Substitutions in a minibinder against Chloroflexota adenosylmethionine decarboxylase

The surface that the binder covers on adenosylmethionine decarboxylase from Chloroflexota is formed by helices and their adjoining loops, and it mixes hydrophobic, polar and charged side chains. The 79-residue minibinder lays two helices across it. All structures and binding effects described here are computed, and none has been measured.

Target sequence: MLHVMLDLYGCNAELLADEALLRQVLNEYPTRIGMVKVSPVELRDIKTSNPLDDGFSGFVIIATSHISLHAWPPYGMVNIDIFSCEDFDAQETIIYAQTMFQTDDVEIHAVERALRSPRMSTKLAMQR

Starting binder sequence: NKKSRKRIKKELAELYEALSPISNEVMDKAYNAMKELAAAEAANSEDVEEKRAVAKMYRERFIRLRRQLAEIEEQYDAQ

Predicted complex (target, then binder):
């Protein structure tokens, strides 16, 4: 299963505070990686005792995994997790995030995990 | 009054519905321009600077459209 983690810095703070845009991102990301949503998007406006920690947290469930984001308008930062058992193009996910949040400063972590999953054995058997 | 505010809210909602598809089209153009720029950079193509300028143009249009949509929502919510 592929897990891509993106940390975007220097994002446009107005875009990170745009709740409709963040909801659109969670609605569109599944299609861009060739996946189908199985639930409505969840997105929460998070208020804390420190306004510098205010932000948005959300996710969408896809057929085999999830996509999540955490947006921090005061810091110009967004964290995005994309976890799927289907193959997807990590570069396209990065470019999409850079476009939507208006930054070129991206920290990228990508790992293959759940290598002993019974799903991986089944998919390999069906490919043959 | 209620009648005037109801009419203003309807007009704002219609404007939002008209602009939202345009924002999506510009976002798709910005995304595709960024993909073309990334490919040109990887290949050291002679047209890298042209690709960069196109990507910048659509990214700037996208942020302006998002500002307009956010302003419409704010005005709608204030009614």
């Amino acid at each position: 299963m592929l897990h891509v983690m993106l940390d975007l810095y220097g994002c446009n703070a107005e875009l990170l505070a745009d709740e409709a845009l963040l909801r659109q991102v969670l609605n569109e990301y599944p299609t861009r990686i060739g996946m189908v949503k199985v639930s409505p998007v969840e997105l929460r406006d998070i208020k804390t005792s420190n306004p510098l920690d205010d932000g948005f947290s959300g996710f969408v469930i896809i057929a085999t995994s999830h996509i999540s984001l955490h947006a921090w308008p005061p810091y110009g930062m967004v964290n995005i997790d994309i976890f799927s058992c289907e193959d997807f193009d990590a570069q396209e996910t990065i470019i999409y995030a850079q476009t939507m949040f208006q930054t070129d400063d991206v920290e990228i972590h990508a790992v293959e995990r759940a290598l002993r999953s019974p799903r991986m054995s089944t998919k390999l058997a069906m490919q043959r | 009054n209620k009648k005037s505010r109801k009419r203003i809210k309807k007009e704002l909602a219609e404007l939002y519905e008209a602009l939202s598809p345009i924002s999506n089209e510009v976002m798709d153009k910005a995304y595709n321009a960024m993909k073309e720029l990334a490919a040109a950079e990887a290949a050291n193509s002679e047209d890298v600077e042209e690709k960069r300028a196109v990507a910048k143009m659509y990214r700037e249009r996208f942020i302006r459209l998002r500002r307009q949509l956010a302003e419409i929502e704010e005005q709608y919510d204030a009614q």

Each variant is compared with the parent sequence, meaning the best design up to that point. Substitutions are always in the binder.

M34R replaces a helix 1 methionine that only grazes target Ile95, Thr99 and Asp104. Predicted affinity is essentially unchanged, and the parent sequence stays. Arg34 lies against target Ile95 and Gln98 and forms a salt bridge with Asp104, while binder Tyr31 gains a hydrogen bond to target Glu92. Binder Arg59 loses its own bridge to Asp104, so the gains and loss may cancel.

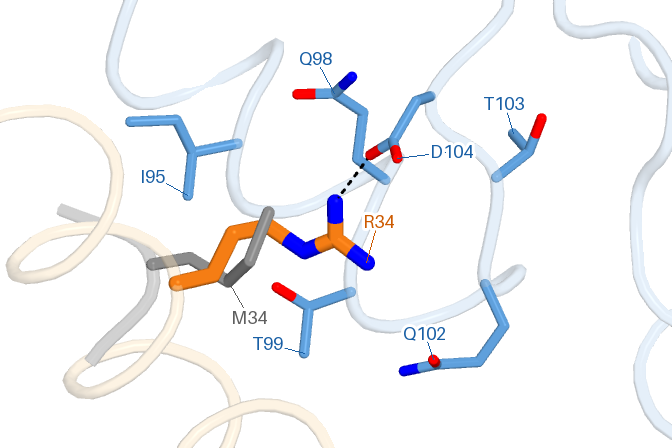
M34R is shown with the old side chain in gray, the new one in orange and target residues, including Ile95, Gln98 and Asp104, in blue. The close-ups each come from a single predicted structure, whose polar contacts are dashed; the text follows the consensus of the predictions, so the two can differ.

Y16Q changes a helix 1 tyrosine in marginal contact with target Ala20. The substitution is predicted to be tolerated, but it is not kept. Gln16 makes no persistent target contact, which suggests that this position contributes little.

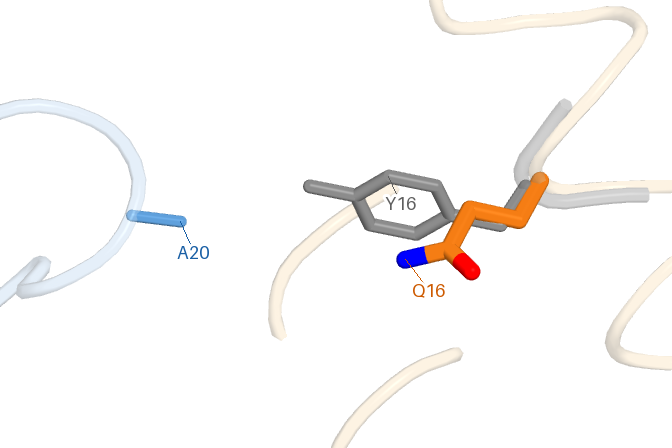
Y16Q is shown beside target Ala20.

R59M alters a helix 2 arginine that rests against target Gln102, shares a backbone hydrogen bond with it and pairs with target Asp104. The variant performs on a par with the parent sequence in silico and is set aside. Met59 keeps both Gln102 contacts without the salt bridge, so the positive charge appears dispensable.

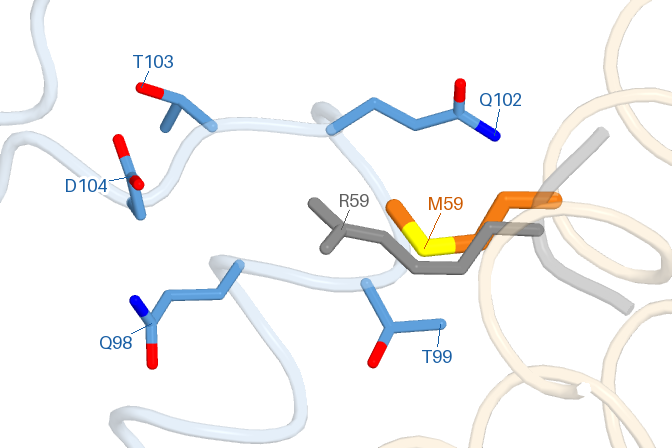
R59M is shown near target Gln102 and Asp104.

In helix 1, M27K replaces a methionine nestled against target Arg32, Tyr96 and Met100. Predicted affinity decreases sharply, and the variant cannot be placed on the target with confidence. A likely cause is that lysine brings a charge into a largely hydrophobic contact, next to the already positive Arg32.

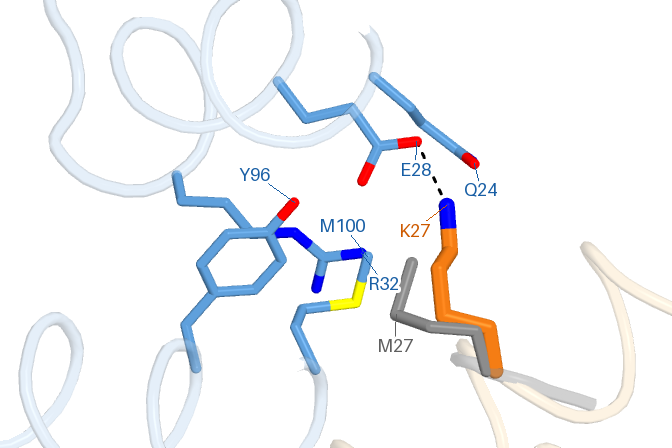
M27K is shown with target Arg32, Tyr96 and Met100.

R66V exchanges a helix 2 arginine that lies along target Leu15 and Leu21 and forms a salt bridge with Asp18. The variant underperforms in silico and has no reliable binding pose. Arginine offers a hydrocarbon stem to the leucines and a charged tip to the aspartate, whereas valine is uncharged and probably too short for the same packing.

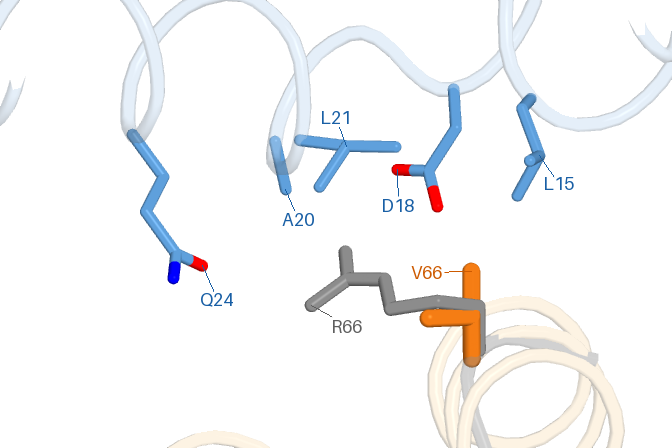
R66V is overlaid on the parent pose, with target Leu15, Asp18 and Leu21.

F62Q acts on the helix 2 phenylalanine that sits against target Met100. The substitution is predicted to be damaging, and the placement of the binder becomes uncertain. A polar amide presumably covers the methionine less well than a broad, nonpolar ring.

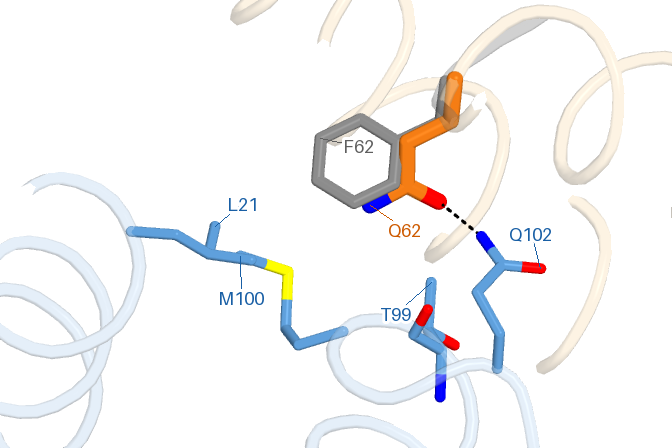
F62Q is shown with target Leu21 and Met100.

Y31V and I63H are made together. Tyr31 in helix 1 contacts target Ile95 and Tyr96, while Ile63 in helix 2 only brushes target Asn12 and Leu15. The variant underperforms by a wide margin in silico, and no dependable pose emerges. Loss of the tyrosine's packing is a plausible cause, although the two effects cannot be separated.

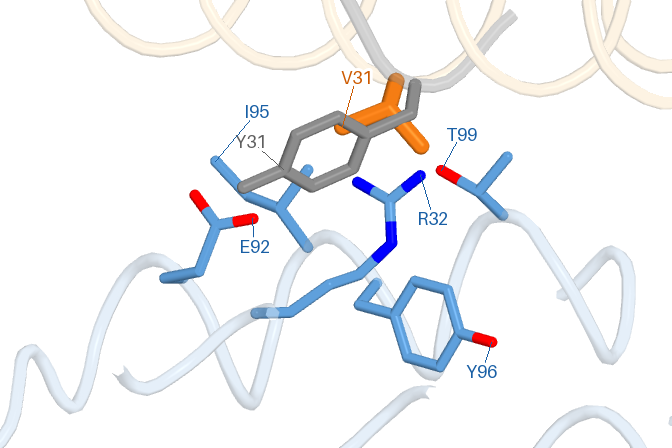
Y31V is shown with target Glu92, Ile95 and Tyr96.

R67Y replaces the helix 2 arginine that pairs with target Glu14. Predicted affinity stays about level, so the arginine is retained. Tyr67 leans on target Asn12 and Glu14 and hydrogen-bonds to Asn12. Elsewhere, binder Ile63 settles onto target Leu15 and binder Arg59 loses its packing against target Gln102. The new contacts may roughly repay those lost.

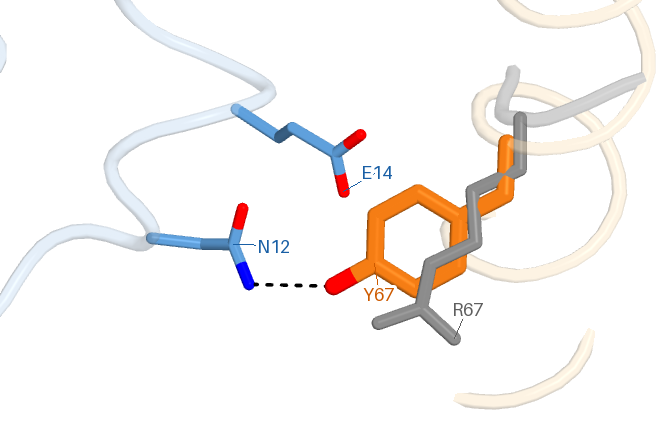
R67Y is shown beside target Asn12 and Glu14.

M34R is next combined with I63S. Both original residues make only light contact, Met34 with target Ile95, Thr99 and Asp104, and Ile63 with target Asn12 and Leu15. The variant outperforms in silico and becomes the parent sequence. Arg34 again meets target Ile95 and Gln98 and takes over the Asp104 salt bridge from binder Arg59, now adding a hydrogen bond to the Gln98 backbone. Ser63 scarcely reaches target Asn12 and Gln102. Since M34R alone is neutral, I63S seems to matter, either by itself or in combination, but its sparse contacts do not explain how.

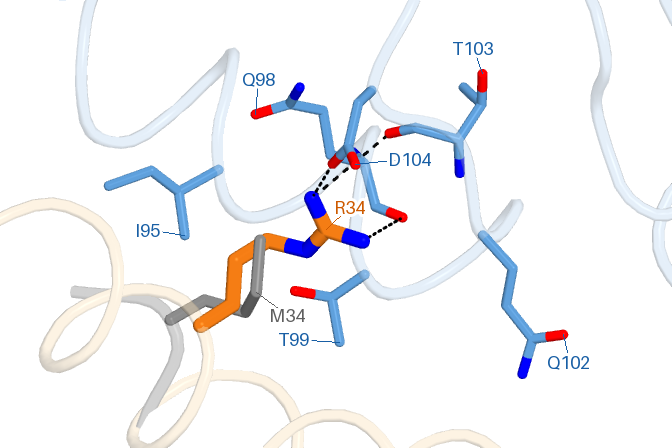
M34R is shown with target Ile95, Gln98 and Asp104.

D28H and R59D together change a helix 1 aspartate paired with target Arg32 and the helix 2 arginine that contacts target Gln102. Predicted affinity decreases greatly. The binder adopts a different pose, in which neither new residue holds a steady target contact. Removing the acid opposite Arg32 and adding one near target Asp104 could each be unfavorable, and neither can be singled out.

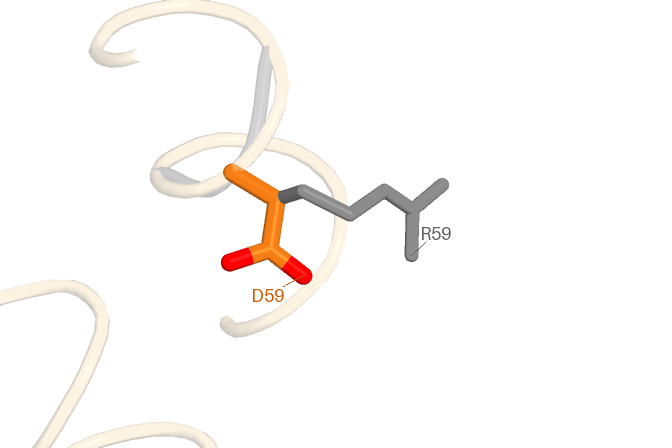
R59D is shown with the parent binder overlaid on the variant's pose.

R59F changes only that arginine, which in this parent sequence has packing and a backbone hydrogen bond with target Gln102. The substitution is predicted to be severely damaging. Phe59 keeps both contacts and adds target Thr99, binder Ser63 gains hydrogen bonds to target Asn12 and Gln102, and binder Met27 loses its packing against target Tyr96. These changes do not readily explain so large a drop, though a rigid ring may fit poorly where flexible arginine and methionine are accommodated.

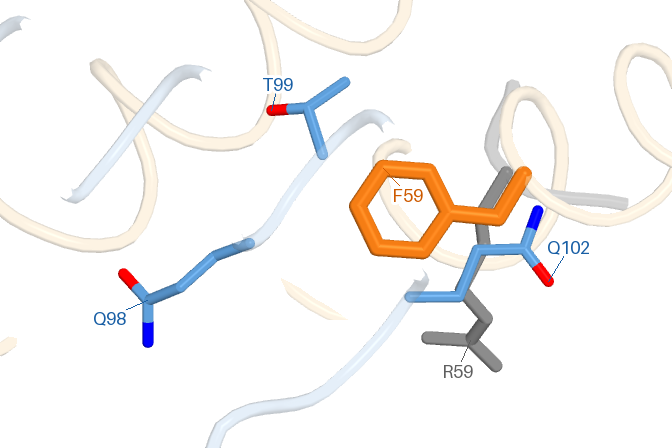
R59F is shown with target Gln98, Thr99 and Gln102.

R59A puts a methyl group in place of the same arginine side chain beside target Gln102. Predicted affinity increases, and the substitution is carried forward. Ala59 retains only the backbone hydrogen bond to Gln102, which needs no long side chain. With binder Arg34 now serving target Asp104, trimming position 59 may relieve crowding or repulsion between the two arginines.

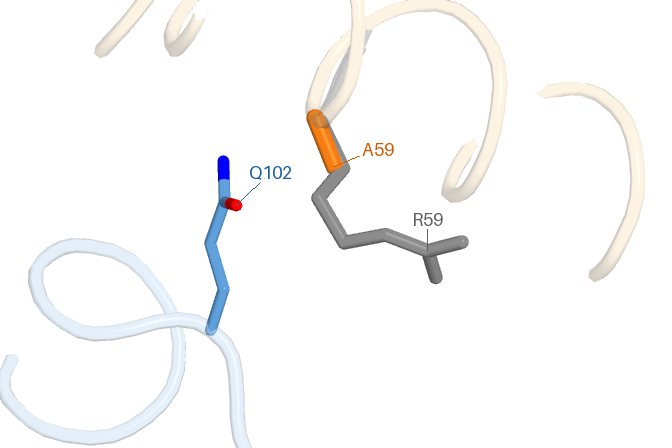
R59A is shown beside target Gln102.

R66K substitutes another basic residue for the arginine that spans target Leu15, Leu21 and Asp18. In silico, the variant underperforms markedly. Lys66 still lies against both leucines, but it hydrogen-bonds to target Gln24 and no longer bridges to Asp18. Together with the valine result, this suggests that the site depends on arginine's reach and forked charged group to engage the aspartate.

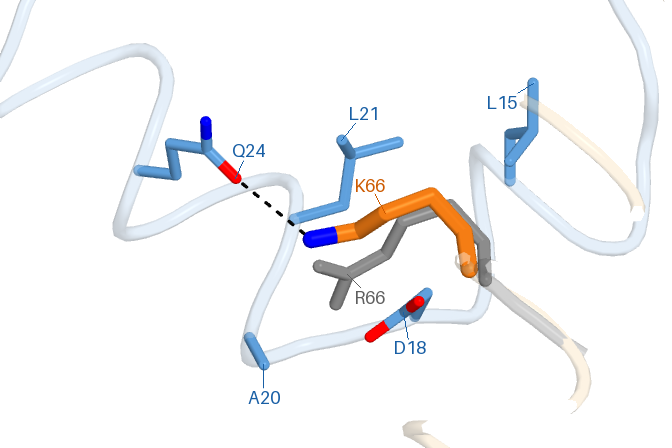
R66K is shown with target Leu15, Asp18, Leu21 and Gln24.

A30R and Y31W enlarge neighboring residues in helix 1. Ala30 lightly touches target Thr99, and Tyr31 contacts target Ile95 and Tyr96 while hydrogen-bonding to Glu92. The pair is predicted to be highly damaging and leaves the bound arrangement unresolved. The added bulk may keep the helix from seating, but either substitution could be responsible.

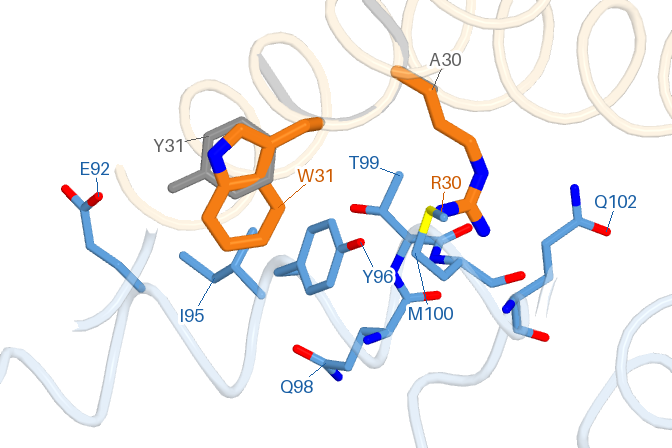
A30R and Y31W are overlaid on the parent pose, with target Glu92, Ile95, Tyr96 and Thr99.

D28E lengthens the helix 1 aspartate, which in the current parent sequence only just reaches target Arg32. The substitution is predicted to be advantageous and joins the parent sequence. Glu28 forms a salt bridge with Arg32, although binder Tyr31 loses its hydrogen bond to target Glu92. The extra methylene group probably lets the acid meet the arginine more easily.

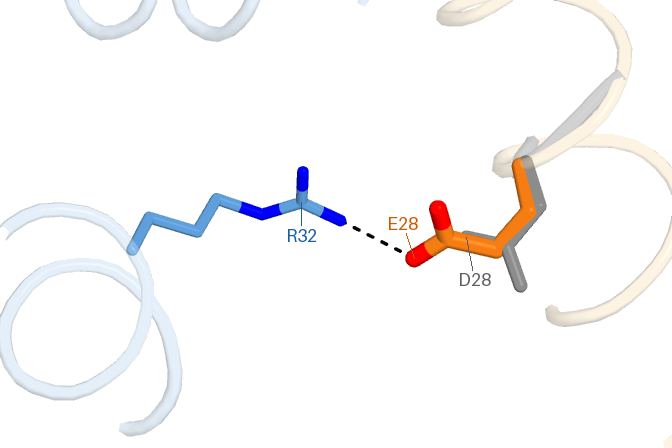
D28E is shown beside target Arg32.

A70Q extends a helix 2 alanine that has no lasting contact with the target. Predicted affinity is much the same, and the alanine stays. Gln70 touches target Asp18 and hydrogen-bonds to it, but such a bond may do little more than replace one with water.

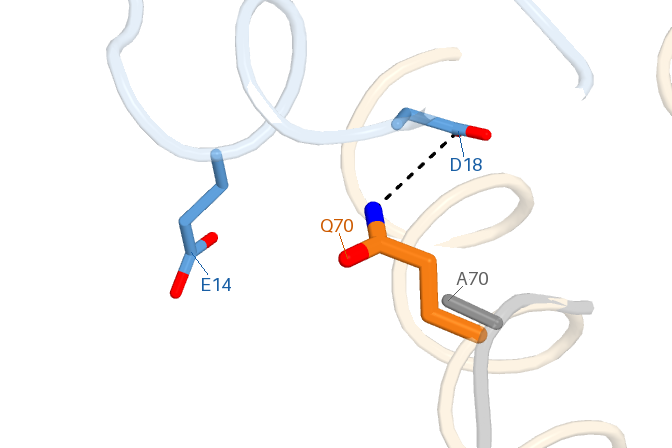
A70Q is shown with target Glu14 and Asp18.

Y31T replaces the helix 1 tyrosine, which now lies across target Ile95, Tyr96 and Thr99. The variant strongly underperforms in silico. The binder shifts to another pose, and Thr31 finds no stable partner on the target. This single substitution suggests that the ring helps anchor helix 1, in keeping with both double variants that replace it.

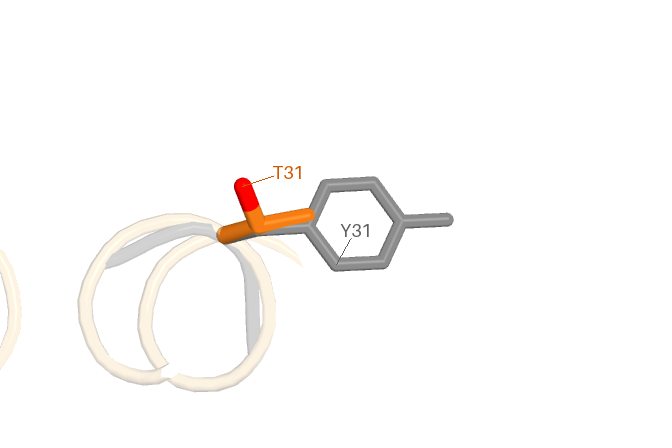
Y31T is shown with the parent binder overlaid on the variant's pose.

The best design overall carries D28E, M34R, R59A and I63S. It far outperforms the starting binder in silico, and its interface is predicted with confidence.

Final binder sequence: NKKSRKRIKKELAELYEALSPISNEVMEKAYNARKELAAAEAANSEDVEEKRAVAKMYAERFSRLRRQLAEIEEQYDAQ

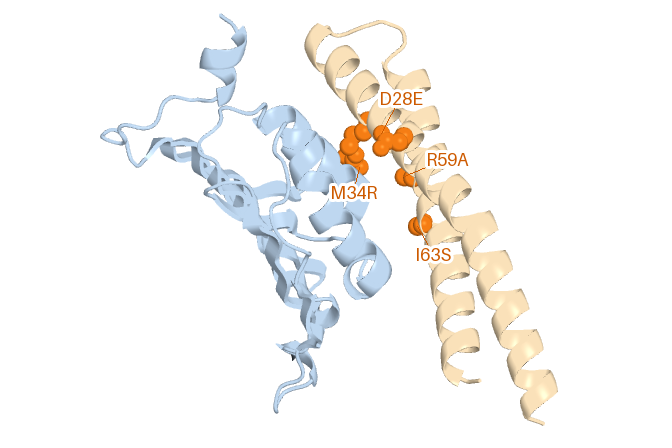
The final complex is shown with the target in pale blue, the binder in pale orange and the side chains that differ from the start as orange spheres.

The predictions favor a binder that covers the target's hydrophobic residues with closely fitting side chains. Binder Met27 and Phe62 meet target Met100, with Phe62 also reaching Leu21, and binder Tyr31 spans target Ile95, Tyr96 and Thr99. Binder position 66 calls for arginine, which combines packing against target Leu15 and Leu21 with a salt bridge to Asp18.

Around this core, the predictions favor long, complementary charged residues: glutamate at binder position 28 for target Arg32, and arginine at 34 for target Asp104, the latter advantageous only alongside serine at 63. Alanine suits position 59, where a backbone hydrogen bond to target Gln102 appears sufficient. Binder Asn24 and Lys35 also contact target Gln24 and Glu92, respectively, but their importance is untested, and positions 16, 67 and 70 accept the substitutions tried without predicted gain.

The changes to avoid, according to the predictions, are a positive charge at binder position 27, a polar amide at 62, a small side chain at 31, added bulk at 30 and 31 together, histidine at 28 combined with aspartate at 59, phenylalanine at 59, and valine or even lysine at 66.